Designing a minibinder for a DUF3081 protein

The target is a DUF3081 domain-containing protein from Endozoicomonas, and the sequence used may be just one domain of it. Its site combines a largely hydrophobic helical face with neighbouring strands and loops.

Target sequence: MDHHVDIQKCLVAFARILEKGERLEDSYLLDGITARSMDDGYTVTLSNRDCLLTIYFHNKFGLESTSQTTMDTFIKHLYQIAEQ

Starting binder, 71 residues: QNLTVEMKKGSPLYEEIKKLAKKALEKNYLEIFKYLASLLGKKEATEEDLERIERIREVLEGKLPEFRFRQ

Every structure and effect described here comes from computer prediction rather than measurement. Each design is made from, and compared with, the best one so far, called the baseline.

In the starting binder, Leu30 rests against the target's Gln8, Leu11 and Asn59, Lys34 hydrogen-bonds to the target's Tyr42, Tyr56 and Asn59, and Ala37 grazes the site. Would isoleucine in place of Leu30, serine in place of Lys34 and valine in place of Ala37 outcompete the baseline? No, this design is predicted to lose. No reliable pose emerges, so contacts cannot explain why.

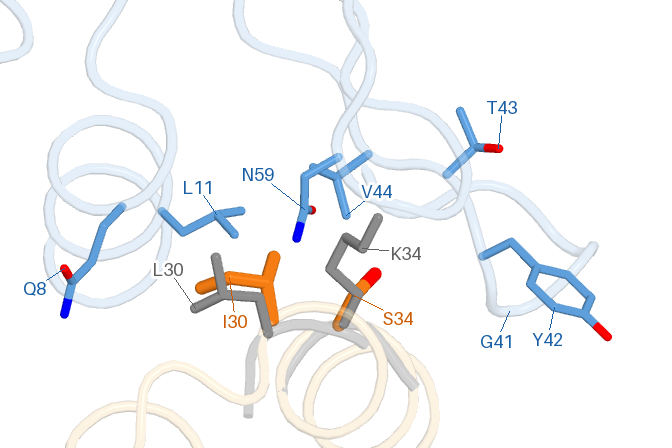
Serine in place of Lys34 and isoleucine in place of Leu30, laid onto the earlier pose near target Gln8, Leu11 and Tyr42, with old side chains gray, new ones orange and target residues blue. Here and below, any dashes link polar atoms that lie close in one sampled model; only those that persist from model to model count as bonds in the text.

In which direction does glutamine in place of Lys34, which also lies against the target's Leu11, Tyr42 and Val44, push binding? Sharply upward in the prediction, and this becomes the baseline. Glutamine keeps the hydrogen bonds to the target's Tyr42 and Tyr56 backbone and sits against its Leu11 and Phe57. The pose shifts, bringing binder Lys9 to the target's Leu18 and Tyr28. A neutral amide probably satisfies backbone groups in these greasy surroundings without the cost of burying a charge.

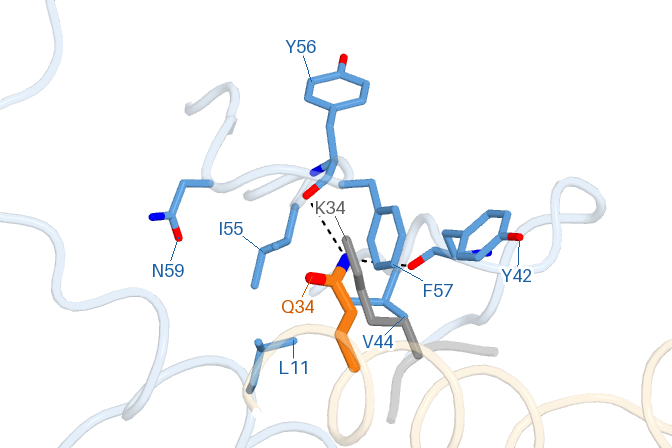
Glutamine in place of Lys34, with target Leu11, Tyr42, Tyr56 and Phe57.

Binder Glu31 touches the target's Phe57 and His58, Phe33 covers target Leu11 and Val12, and Gly41 skims the surface. Which way does affinity move with glutamine in place of Glu31, isoleucine in place of Phe33 and serine in place of Gly41? Predicted affinity falls steeply. There is no dependable pose, and no single mutation can be blamed.

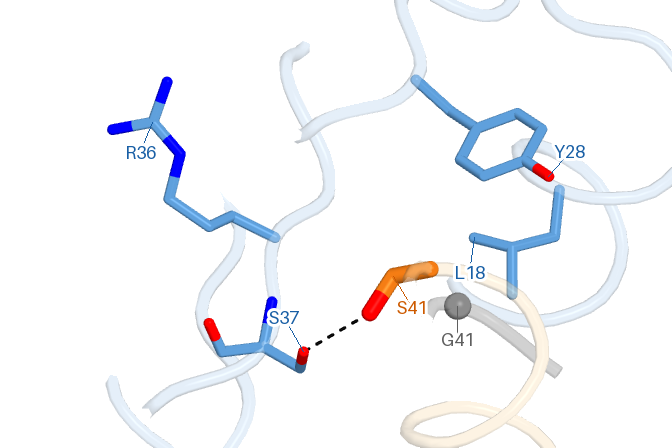
Serine in place of Gly41, with target Leu18, Tyr28 and Ser37.

What happens with alanine in place of Ser38, tryptophan in place of Arg52 and aspartate in place of Phe69, three residues that contact the target's Tyr42? Predicted binding is roughly unchanged, and the baseline stays. Ala38 still meets that tyrosine, while Trp52 and Asp69 have no lasting partner, suggesting that the lost contacts matter little.

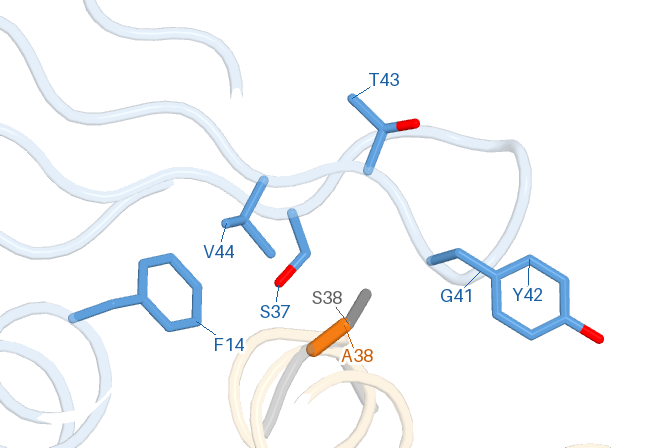
Alanine in place of Ser38, with target Ser37, Gly41 and Tyr42.

Binder Asn28 brushes the target's Gln8, and Arg52 hydrogen-bonds to the target's Tyr42. Would aspartate in place of Asn28 and tyrosine in place of Arg52 outcompete the baseline? Yes, the prediction favors them, and both are carried forward. Each only grazes the same target residue as before, so the contacts leave the gain unexplained.

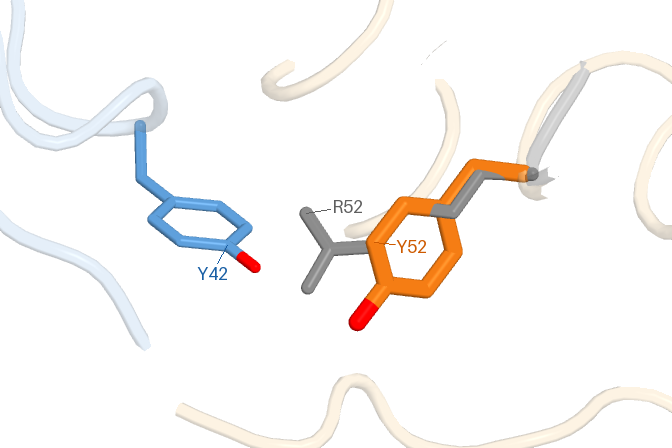
Tyrosine in place of Arg52, with target Tyr42.

Binder Ala37 now touches the target's Phe14, while Lys27 and Arg70 have no consistent contact. In which direction do asparagine in place of Lys27, isoleucine in place of Ala37 and proline in place of Arg70 push binding? Upward, as modelled, and all three join the baseline. Ile37 reaches the target's Leu11, Phe14 and Ala15, Asn27 stays clear, and Pro70 brushes target Tyr42. Better filling of the hydrophobic patch is a plausible cause, though this design does not isolate it.

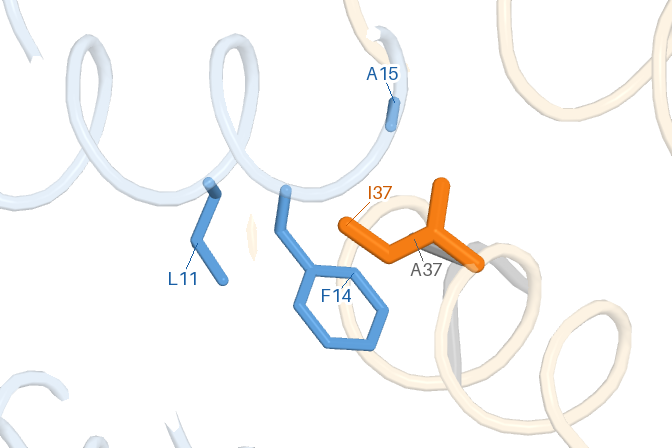
Isoleucine in place of Ala37, with target Leu11, Phe14 and Ala15.

Which way does affinity move with aspartate in place of Ile37, which covers the target's Leu11, Phe14 and Ala15? Far downward in the prediction, with no reliable pose. A carboxylate probably pays heavily to shed water against these nonpolar side chains, which offer it nothing to pair with.

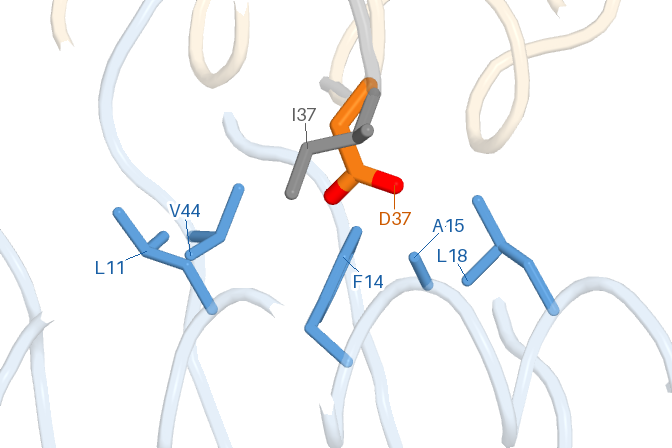
Aspartate in place of Ile37, laid onto the earlier pose near target Leu11, Phe14 and Ala15.

What happens with lysine in place of Tyr29, a loop residue with no lasting target contact? Nothing much: computed binding is about level, and the baseline stays. Lysine finds no partner either, which probably explains the indifference.

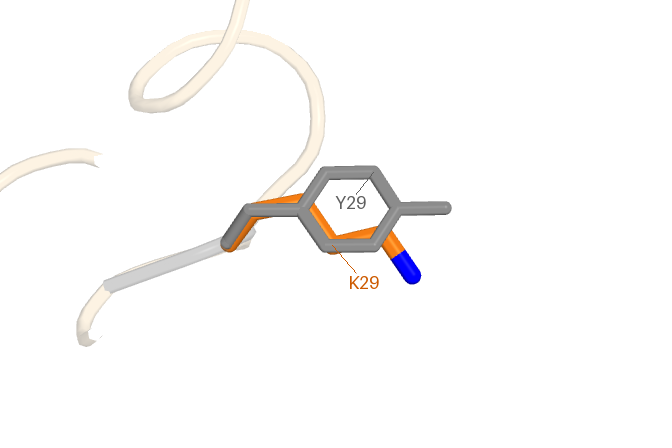
Lysine in place of Tyr29, with no target residue close enough to draw.

Binder Leu25 meets the target's Gln8 and Val12, Glu31 hydrogen-bonds to target His58, and Phe69 lies against target Tyr42 and Phe57. Would phenylalanine in place of Leu25, methionine in place of Glu31 and lysine in place of Phe69 beat the baseline? No, the design is expected to lose. Phe25 keeps the same neighbours, but Met31 lacks the hydrogen bond, Lys69 disengages, and Gln34 leaves target Phe57. Any of these changes may contribute.

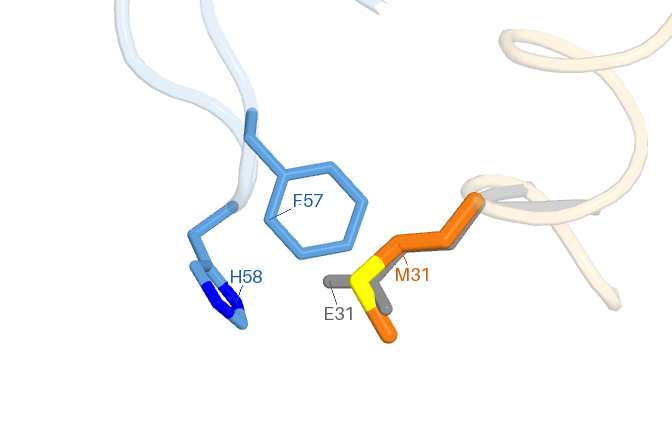
Methionine in place of Glu31, with target Phe57 and His58.

In which direction is binding pushed by phenylalanine in place of Glu31, the partner of target His58, and lysine in place of Leu40, which skims target Leu18 and Tyr28? Downward, by prediction. Phe31 lies against the target's Phe57 and His58, and Lys40 against its Leu18. An aromatic ring may not make up for the missing hydrogen bond, although the lysine could also be responsible.

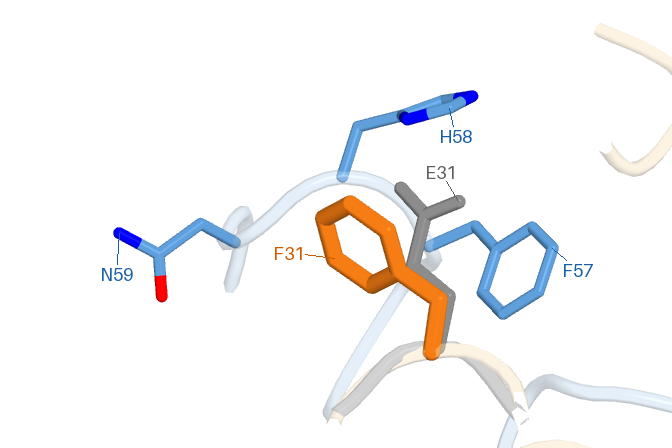
Phenylalanine in place of Glu31, with target Phe57, His58 and Asn59.

Binder Lys9 hydrogen-bonds to the target's Leu18 backbone, and Gly41 grazes target Leu18, Tyr28 and Ser37. Which way does affinity move with asparagine in place of Lys9 and arginine in place of Gly41? Computed affinity drops sharply, and the pose becomes uncertain. Arginine may crowd a close approach, and asparagine may be too short to replace lysine.

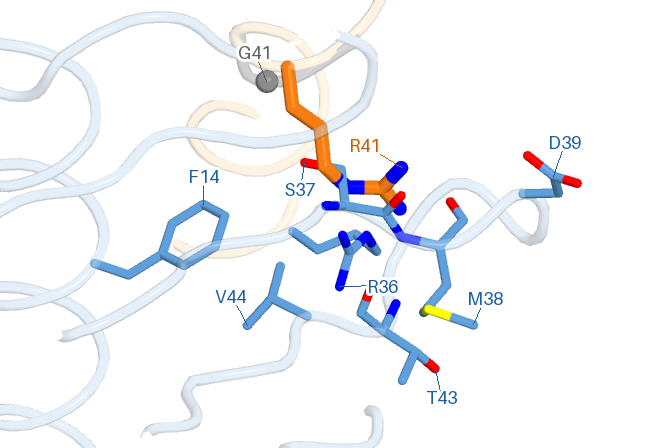
Arginine in place of Gly41, laid onto the earlier pose near target Phe14, Ser37 and Met38.

What happens with alanine in place of Leu13, a first-helix residue that makes no regular target contact? Predicted binding hardly moves, and the baseline is kept. Alanine also stays off the target, so the interface apparently does not depend on bulk here.

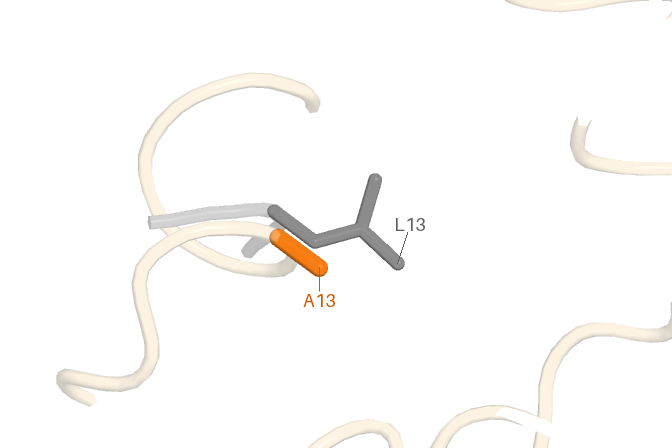
Alanine in place of Leu13, with no target residue close enough to draw.

Binder Leu30 and Phe33 both touch the target's Leu11, while Glu31 bonds to its His58. Would phenylalanine in place of Leu30, with leucine in place of both Glu31 and Phe33, outcompete the baseline? No, it is predicted to lose by a wide margin. Phe30 gives up target Leu11, Leu33 gives up target Val12, and Leu31 cannot form the hydrogen bond. These losses probably outweigh a new bond from Lys9 to the target's Gly21 backbone.

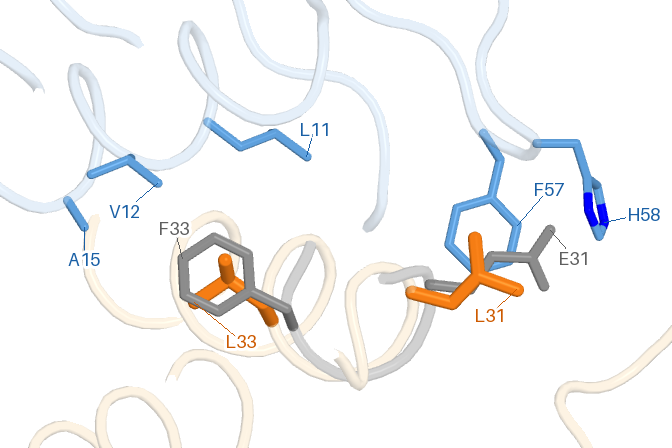
Leucine in place of Glu31 and Phe33, with target Leu11, Val12, Phe57 and His58.

In which direction does arginine in place of Pro70, which brushes the target's Tyr42, push binding? Nowhere much in the prediction, so proline stays. Arginine makes the same faint contact. This reversal suggests that the gain seen when proline arrived came from its companions, more likely Ile37 than Asn27.

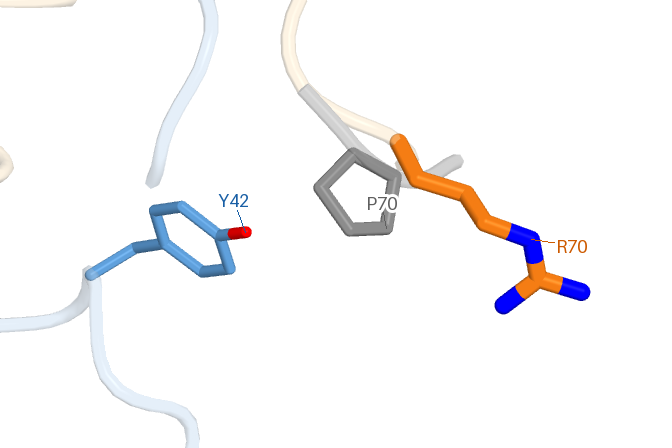
Arginine in place of Pro70, with target Tyr42.

Which way does affinity move with glutamate in place of Lys43, which lightly touches the target's Arg23 and Glu25? Modelled affinity stays about level, and the baseline holds. Glutamate settles against the target's Arg23 and hydrogen-bonds to its Tyr28. Such polar contacts may merely replace equally good ones with water.

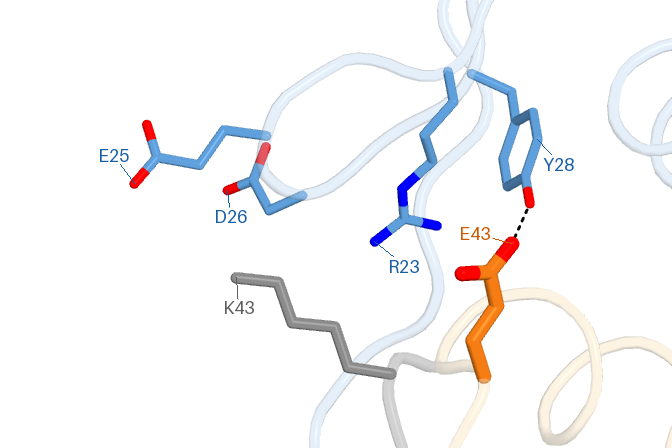
Glutamate in place of Lys43, with target Arg23, Glu25 and Tyr28.

Binder Gln34 now hydrogen-bonds to the target's backbone at Tyr42, Ile55 and Tyr56, and Gly41 skims target Leu18, Tyr28 and Ser37. What happens with leucine in place of Gln34 and asparagine in place of Gly41? Predicted binding gets much weaker, with no trustworthy pose. A leucine side chain cannot make those bonds and asparagine needs more room than glycine, so either could be the cause.

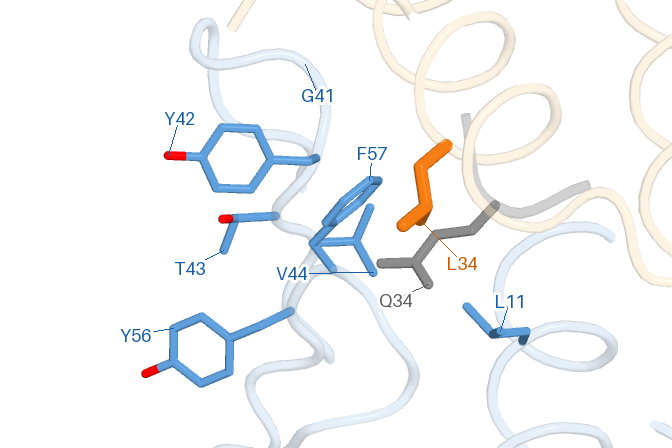
Leucine in place of Gln34, with target Leu11, Tyr42, Tyr56 and Phe57.

Binder Leu40 and Gly41 graze the target's Leu18 and Tyr28, while Phe69 meets its Tyr42 and Phe57. Would tryptophan in place of both Leu40 and Phe69, with valine in place of Gly41, beat the baseline? No, it is computed to fall far behind. Trp69 keeps the same partners, and Trp40 and Val41 add contacts along the target's helix, but Lys9 slips off target Tyr28 and Ser38 off target Tyr42. The added bulk may disturb how the binder sits.

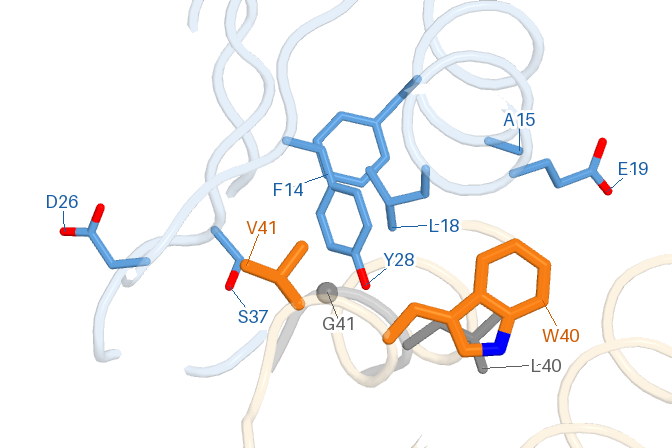
Valine in place of Gly41 and tryptophan in place of Leu40, with target Phe14, Ala15 and Leu18.

In which direction is binding pushed by tyrosine in place of Ser38, which hydrogen-bonds to the target's Ser37 and Gly41 and touches its Tyr42? Downward, as predicted. Tyrosine spreads across the target's Ser37, Met38 and Gly41 through Val44, so the contacts alone do not explain the loss. The large ring may strain the fit against this loop.

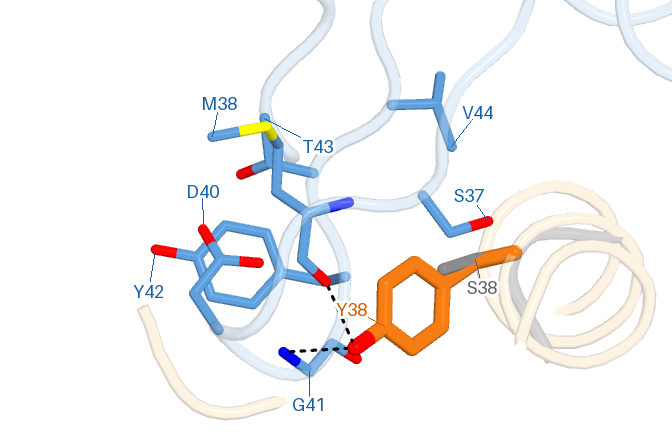
Tyrosine in place of Ser38, with target Ser37, Met38, Gly41 and Tyr42.

Which way does affinity move with threonine in place of Leu25, which rests on the target's Gln8 and Val12? Expected affinity goes down. Threonine only just reaches target Gln8, and is probably too short and polar to cover the valine.

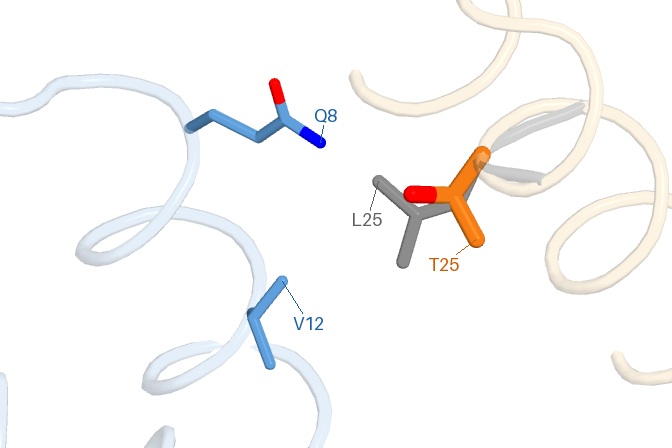
Threonine in place of Leu25, with target Gln8 and Val12.

The best design overall carries Asn27, Asp28, Gln34, Ile37, Tyr52 and Pro70. It is predicted to bind far better than the start, with a confidently modelled interface.

Final sequence: QNLTVEMKKGSPLYEEIKKLAKKALENDYLEIFQYLISLLGKKEATEEDLEYIERIREVLEGKLPEFRFPQ

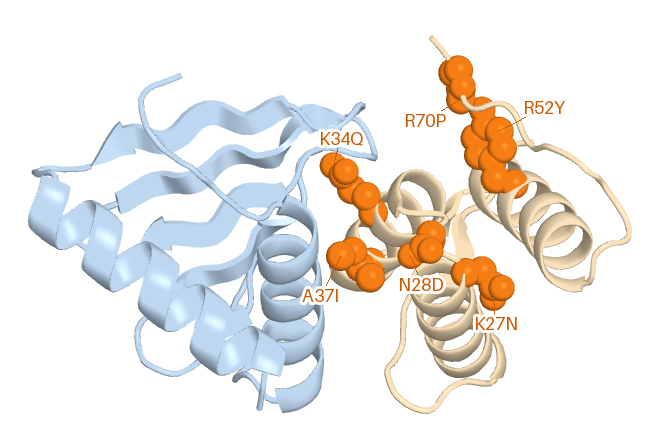
The final complex, with the target pale blue, the binder pale orange and side chains that differ from the start as orange spheres.

What does this target want from a binder? The predictions favor a helix that pairs hydrophobic packing with well-placed hydrogen bonds. The clearest preferences are glutamine at binder position 34, bonding to the target's backbone at Tyr42, Ile55 and Tyr56, and a nonpolar side chain such as isoleucine at 37, against the target's Leu11, Phe14 and Ala15. Leucine suits position 25, and a small residue suits 38. Evidence from combined mutations also favors keeping the binder's Leu30 and Phe33 on the target's helix, Glu31 bonded to target His58, and Lys9 reaching target Leu18.

The predictions argue against aspartate at binder position 37, tyrosine at 38 and threonine at 25. Binder Gly41 is best left alone, since every design replacing it fares far worse, though always alongside other mutations. Binder positions 13, 29, 43 and 70 tolerate the changes tried, whereas adding bulk along the binding helix simply to touch more of the target brings no predicted benefit.